Shaping a minibinder against a HipA N-terminal domain protein

The binder covered a surface built from two helices, the adjoining strands and two loops, where hydrophobic side chains lay among charged ones. That surface belonged to the HipA N-terminal subdomain 1 domain-containing protein of Methyloceanibacter stevinii. Every structure and binding outcome here was computed, and none was measured.

Target sequence: MTHEYELHHRETGPLGENDEYWTLVVPDHGVPYVRHQRSWGNPYRGEVKQDPPRDTPVVDFLEGQSFGPVYDALLKRLRELDLGPGA

The starting binder, a helical protein of 90 residues: MSEELRKKIERTISALKNPSVSMKEAGSLIKGMSDSDLEALATEVEKEIDESIDEATYALVGRLVFIMAASPSNRPLMRRILRAYKRKRQ

Folding the sequences together gives this model.
């Protein structure tokens, strides 16, 4: 069983044709990671393409980052999960 | 360190390394730890990191940091573990 939690979604491009999703993935057994997925389209041609997802273990994400909307959302989700000792 | 605390830390590290122990089960072991217990745990985890970052130690560090990140009061200790992790990864 694997639990997934949306962290952040960003639309860019003049027609909203570029989408980015960040998802916290928490397997029951294993290390949690942040999945980053990007898609983009050519709405004039009706094309949509997706990158392969990029998975960054939470340990590596936190080591490399201490700000931003994905970081803020990650910390908020971690507090909601209430897995560890309190304040 | 008391023998009771040593055994608790050893059980917790073993649980964090064990793929059959869920994140919720591992978190329950850590919820019962005082600040001084967590300090002792972090010291032992740093020793594990310094020996090697094999698959089991990677799981230990990844799950522990994930559990600790929720609490601002644990953040300095979490960052201490992350620094040890970064040094060994380089």
């Amino acid at each position: 069983m694997t639990h997934e939690y949306e962290l952040h979604h960003r639309e860019t491009g003049p027609l909203g044709e570029n989408d980015e999703y960040w998802t916290l993935v928490v397997p029951d057994h294993g290390v949690p990671y942040v999945r980053h997925q990007r898609s983009w389209g050519n709405p004039y041609r009706g094309e949509v393409k997706q990158d392969p997802p990029r998975d960054t273990p939470v340990v590596d994400f936190l080591e490399g980052q201490s700000f931003g909307p994905v970081y803020d959302a990650l910390l908020k989700r971690l507090r909601e999960l209430d897995l560890g000792p309190g304040a | 360190m008391s023998e009771e605390l040593r055994k608790k830390i050893e059980r917790t590290i073993s649980a964090l390394k064990n793929p059959s122990v869920s994140m919720k089960e591992a978190g329950s072991l850590i919820k019962g730890m005082s600040d001084s217990d967590l300090e002792a745990l972090a010291t032992e985890v740093e020793k594990e990191i310094d020996e090697s970052i094999d698959e089991a130690t990677y799981a230990l560090v990844g799950r522990l940091v994930f559990i600790m990140a929720a609490s601002p009061s644990n953040r300095p200790l979490m960052r201490r573990i992350l620094r040890a992790y970064k040094r060994k990864r380089q």

Each mutant was made from the best design so far, the incumbent, and compared with it. Residues belong to the binder unless marked as the target's.

From what the model said, S20K+L38I likely had little effect on binding. Loop position 20 only grazed target H29 as either serine or lysine. In helix 3, isoleucine rested on target P85 as leucine had, one hydrophobic isomer standing in for another. Neither edit was kept.

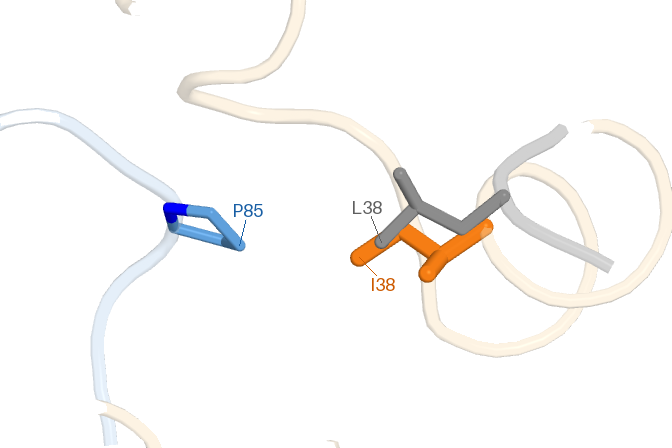
L38I beside target P85, with the old side chain in gray, the new one in orange and the target's residues in blue. Here and below, any dashes link polar atoms that lie close in one sampled model; the text goes by what most predictions agree on, which may be fewer bonds.

As I read the prediction, S20K alone was a non-event for binding. The lysine again found no real partner, merely brushing target H29. R75 picked up a contact with target L75, but the incumbent stayed.

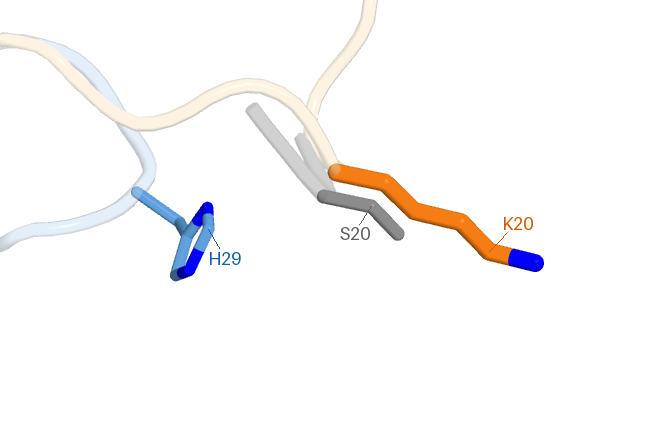
S20K beside target H29.

For I30V+R63N, the predicted effect on binding was unfavorable. V30, in helix 2, still touched target P85, while N63, in helix 4, lost arginine's light contact with target G30, V31 and P32. Backbone hydrogen bonds to target D28 and H29 gave way to one with target G30, suggesting that the binder had shifted along this loop.

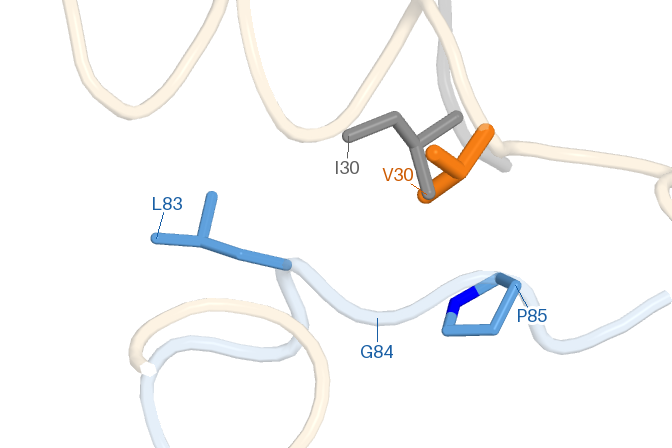
I30V near target L83, G84 and P85.

K31S+A69V left the binder's modelled hold on the target looser than the incumbent's. Loop residue K31 had made a salt bridge and a backbone hydrogen bond with target D82, and serine is uncharged and much shorter. Valine also added bulk where A69 had skimmed target L62, L75 and L78. The mutant could not be placed reliably, so both explanations remained inferences.

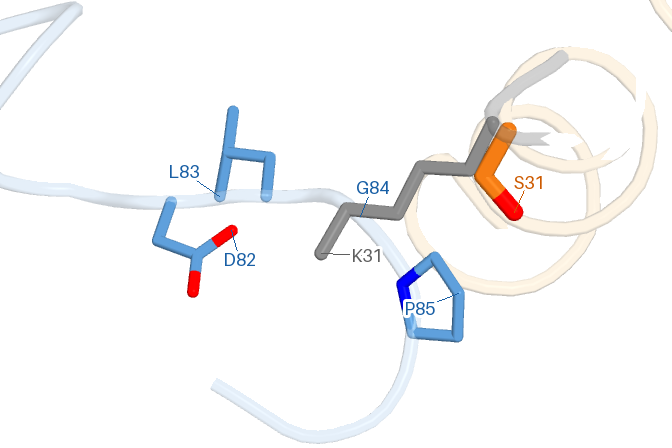
K31S near target D82, L83, G84 and P85.

The I30V+L82R mutant was expected to bind about as avidly as the incumbent. V30 stayed on target P85. In helix 5, L82 had lain against target L62 and E63, whereas arginine lay against target V59 and L62 and hydrogen-bonded to the latter's backbone. Its long hydrocarbon stem apparently substituted for leucine, but the edits were not retained.

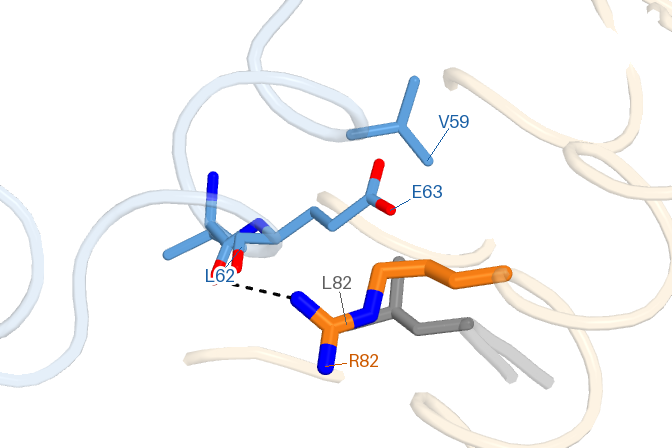
L82R near target V59, L62 and E63.

According to the model, R63N alone likely diminished binding. No trustworthy pose emerged, and arginine's faint contacts with target G30, V31 and P32 hardly explained why.

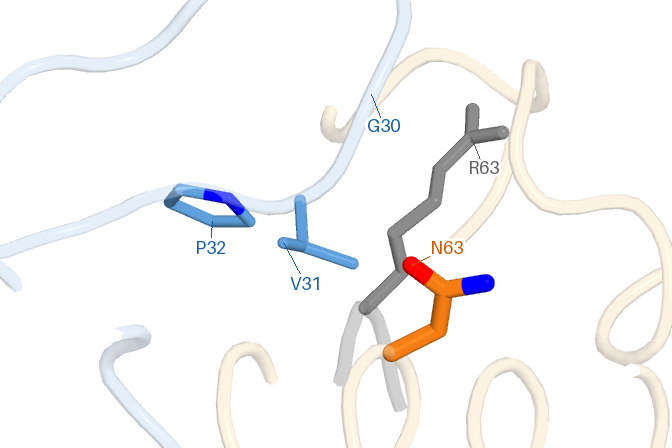
R63N near target G30, V31 and P32.

The way I saw the prediction, I30V+F66V was a gain for binding. F66, in helix 4, had reached into a hydrophobic patch of target L24, V26, P32, V58, L78, L81 and L83. Valine kept only target P32 and V58, while neighboring V65 gained target V59 and V30 remained on target P85. Perhaps the smaller side chain let the helix settle better, although F66V was never tested alone. Both edits entered the incumbent.

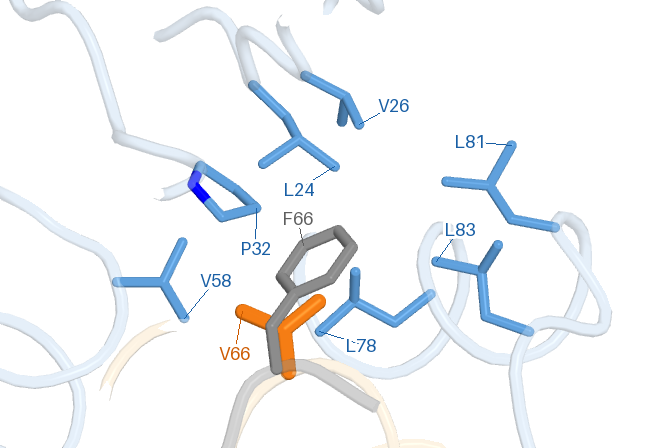
F66V among target L24, V26, P32, V58, L78, L81 and L83.

For R63V+A70E, the computed verdict was strongly unfavorable, and no dependable pose was found. R63 had by now been resting on target V31, and A70, in helix 4, on target L78. Forcing a larger, charged glutamate against leucine was a plausible cost, but its share could not be separated from that of R63V.

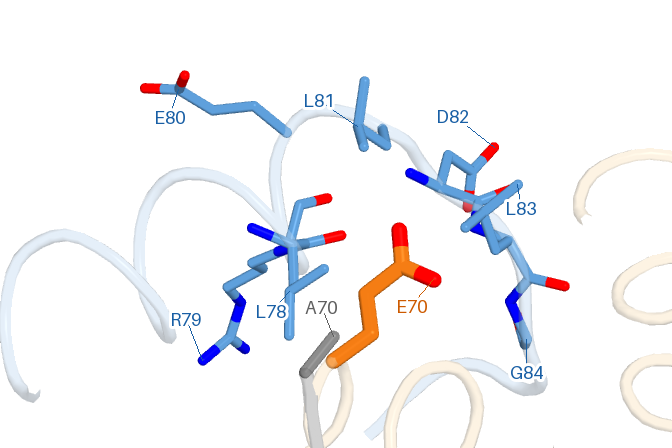
A70E, with the mutant laid onto the earlier design's pose, near target L78, R79, L81 and D82.

L38I+R63N left the predicted hold on the target tighter, and both edits were carried forward. I38 remained on target P85, and N63 only grazed target V31. Elsewhere, S20 replaced P19 in bonding to target H29, M23 reached target V26, and K31 added a hydrogen bond to the backbone of target G84. R63N had been unfavorable in the starting design, so its effect probably depended on the accompanying edits.

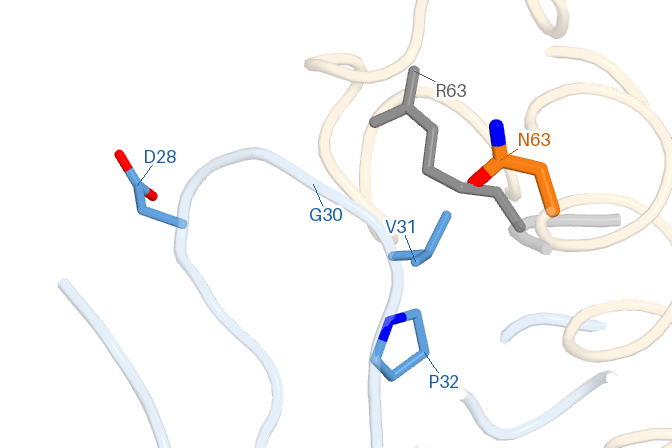
R63N near target D28, G30, V31 and P32.

The K31H+R75K mutant was predicted to bind less avidly than the incumbent. Histidine, shorter and mostly neutral, traded lysine's salt bridge to target D82 and its bonds to the backbone of target D82 and G84 for a bond to the backbone of target P85. In helix 5, K75 merely skimmed target L75, against which arginine had rested. Either loss could have mattered.

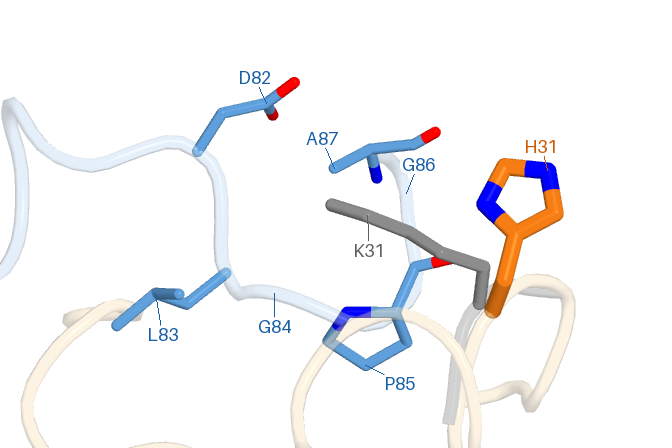
K31H beside the target loop from D82 to A87.

By the model's account, G27A likely enhanced binding. Glycine in helix 2 had scarcely reached target L83, and alanine's methyl group now sat against it, although M23 lost contact with target V26 and L83. Filling a small hydrophobic gap was the likely benefit, perhaps helped by alanine's greater preference for helices. The edit joined the incumbent.

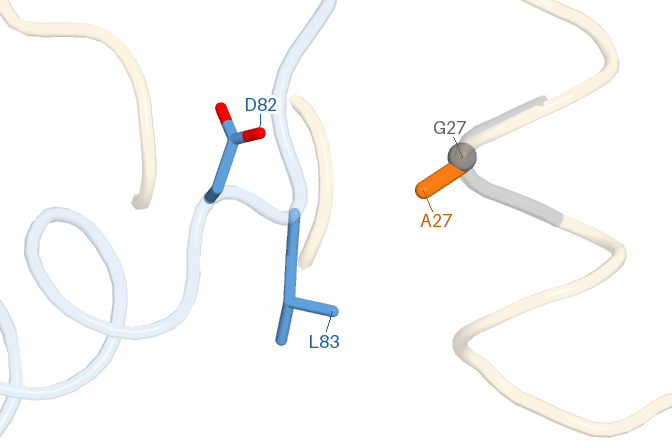
G27A beside target D82 and L83.

To my eye, N74K+Y85W was a predicted loss for binding. Both edits lay in helix 5. K74 made firmer contact with target P85 than asparagine had. However, Y85 had lain on target V59 and E63 and hydrogen-bonded to target D60, whereas tryptophan only brushed target E63. The bulkier ring, lacking a hydroxyl, seemed a poor fit there.

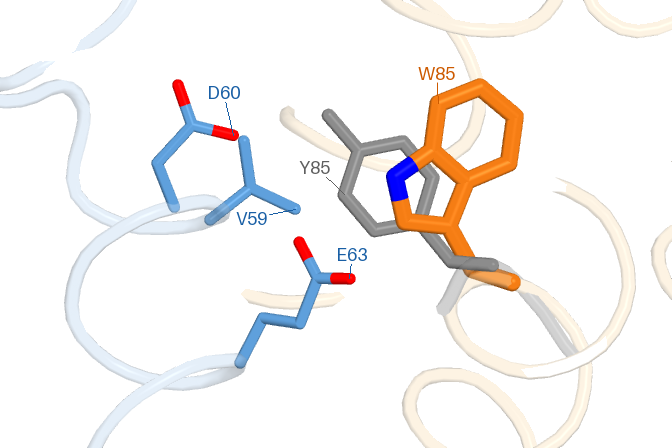
Y85W near target V59, D60 and E63.

For R75Y+K86V, the modelled effect was markedly unfavorable. Y75 kept the contact with target L75 and added a hydrogen bond to target R79, and V86, in helix 5, still touched target E63. Yet two positive charges had been removed opposite an acidic target, and hydrogen bonds from V21 to target G30 and from K31 to target D82 disappeared. The local contacts alone did not explain so large a drop.

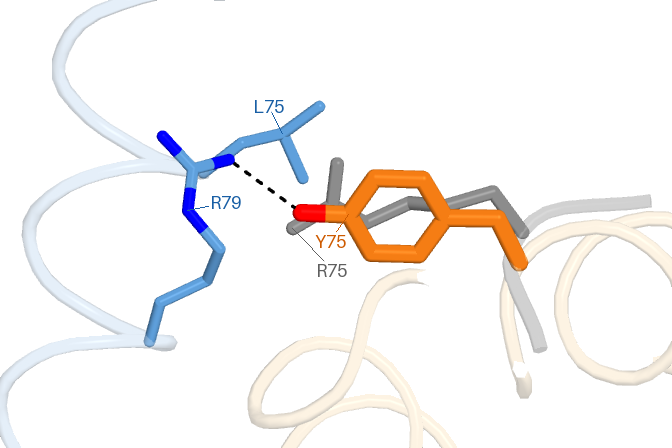
R75Y near target L75 and R79.

K8R+R89K left the computed hold on the target tighter than the incumbent's, and both edits were kept. Position 8, in helix 1, had no lasting target contact before or after. At the end of helix 5, R89 had formed a salt bridge with target D60, and lysine bridged both target D60 and E63. That made R89K the likelier contributor, though it was not isolated.

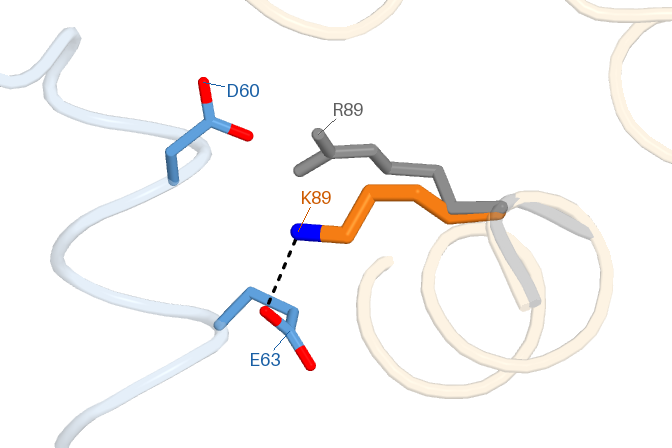
R89K near target D60 and E63.

The S20E+S22I mutant was expected to bind less avidly than the incumbent. E20 preserved the backbone hydrogen bond to target H29, and I22 leaned on that histidine, where serine had grazed target D28. However, V21 lost its backbone pairing with target G30. The larger side chains may have disturbed the fit between the two loops.

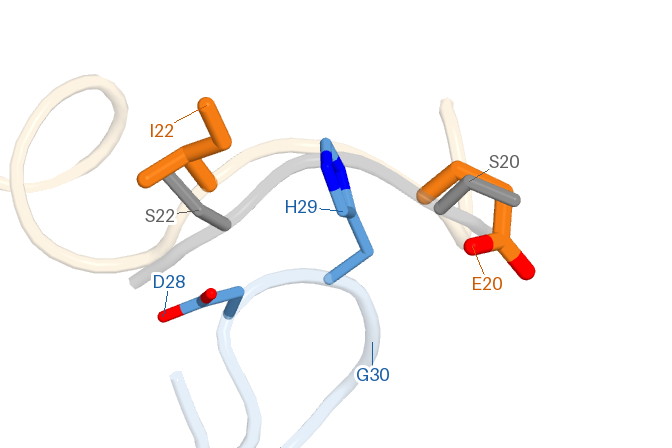
S20E and S22I near target D28, H29 and G30.

From what the model said, K31L+K89E likely diminished binding greatly. Leucine gave up the bonds to target D82 and G84 and only skimmed target P85 and G86. Glutamate replaced the salt bridges to target D60 and E63 with a like charge near the latter, and Y85 lost target V59 and D60. Charge pairing had been removed at two separate sites, which plausibly accounted for the size of the loss.

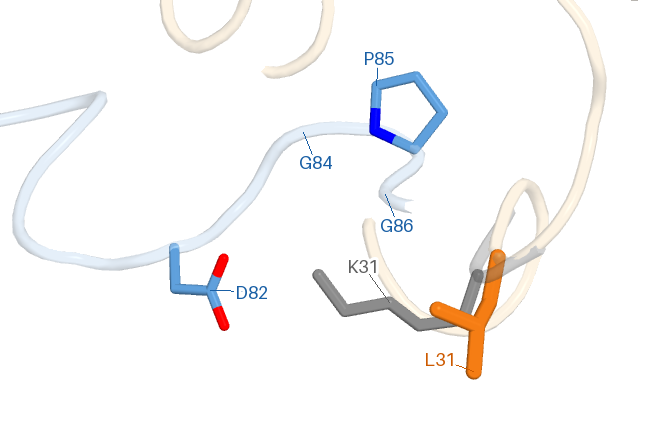
K31L near target D82, G84, P85 and G86.

The best design overall carried K8R+G27A+I30V+L38I+R63N+F66V+R89K. It was predicted to bind far better than the start, with a confidently modelled interface.

Final sequence: MSEELRKRIERTISALKNPSVSMKEAASLVKGMSDSDIEALATEVEKEIDESIDEATYALVGNLVVIMAASPSNRPLMRRILRAYKRKKQ

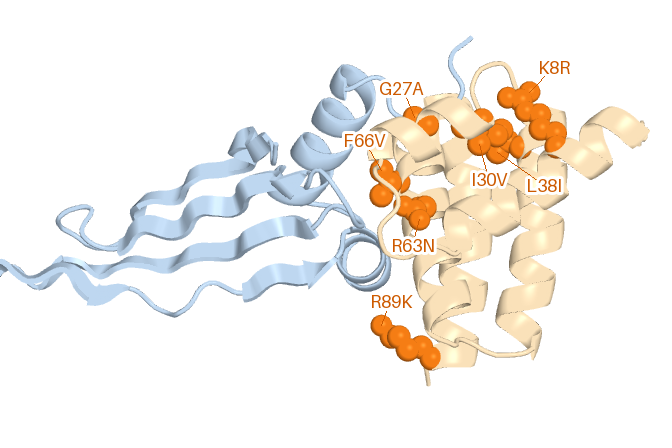
The final complex, with the target in pale blue, the binder in pale orange and the side chains that differ from the start as orange spheres.

For this target, the predictions favored lysine at binder position 31, facing target D82 and the nearby backbone, and at 89, facing target D60 and E63, with Y85 hydrogen-bonding to target D60. They favored modest hydrophobic side chains elsewhere: A27 on target L83, V30 and I38 on target P85, V66 on target P32 and V58, and A70 on target L78 and L83. The best design also retained R75 on target L75, L82 and K86 against target E63, and backbone bonds from S20 and V21 to target H29 and G30. Although these changes were tested only in pairs, the predictions argued against replacing K31, putting acid at 70 or 89, enlarging Y85, giving up the positive charges at 75 and 86, or crowding positions 20 and 22 together.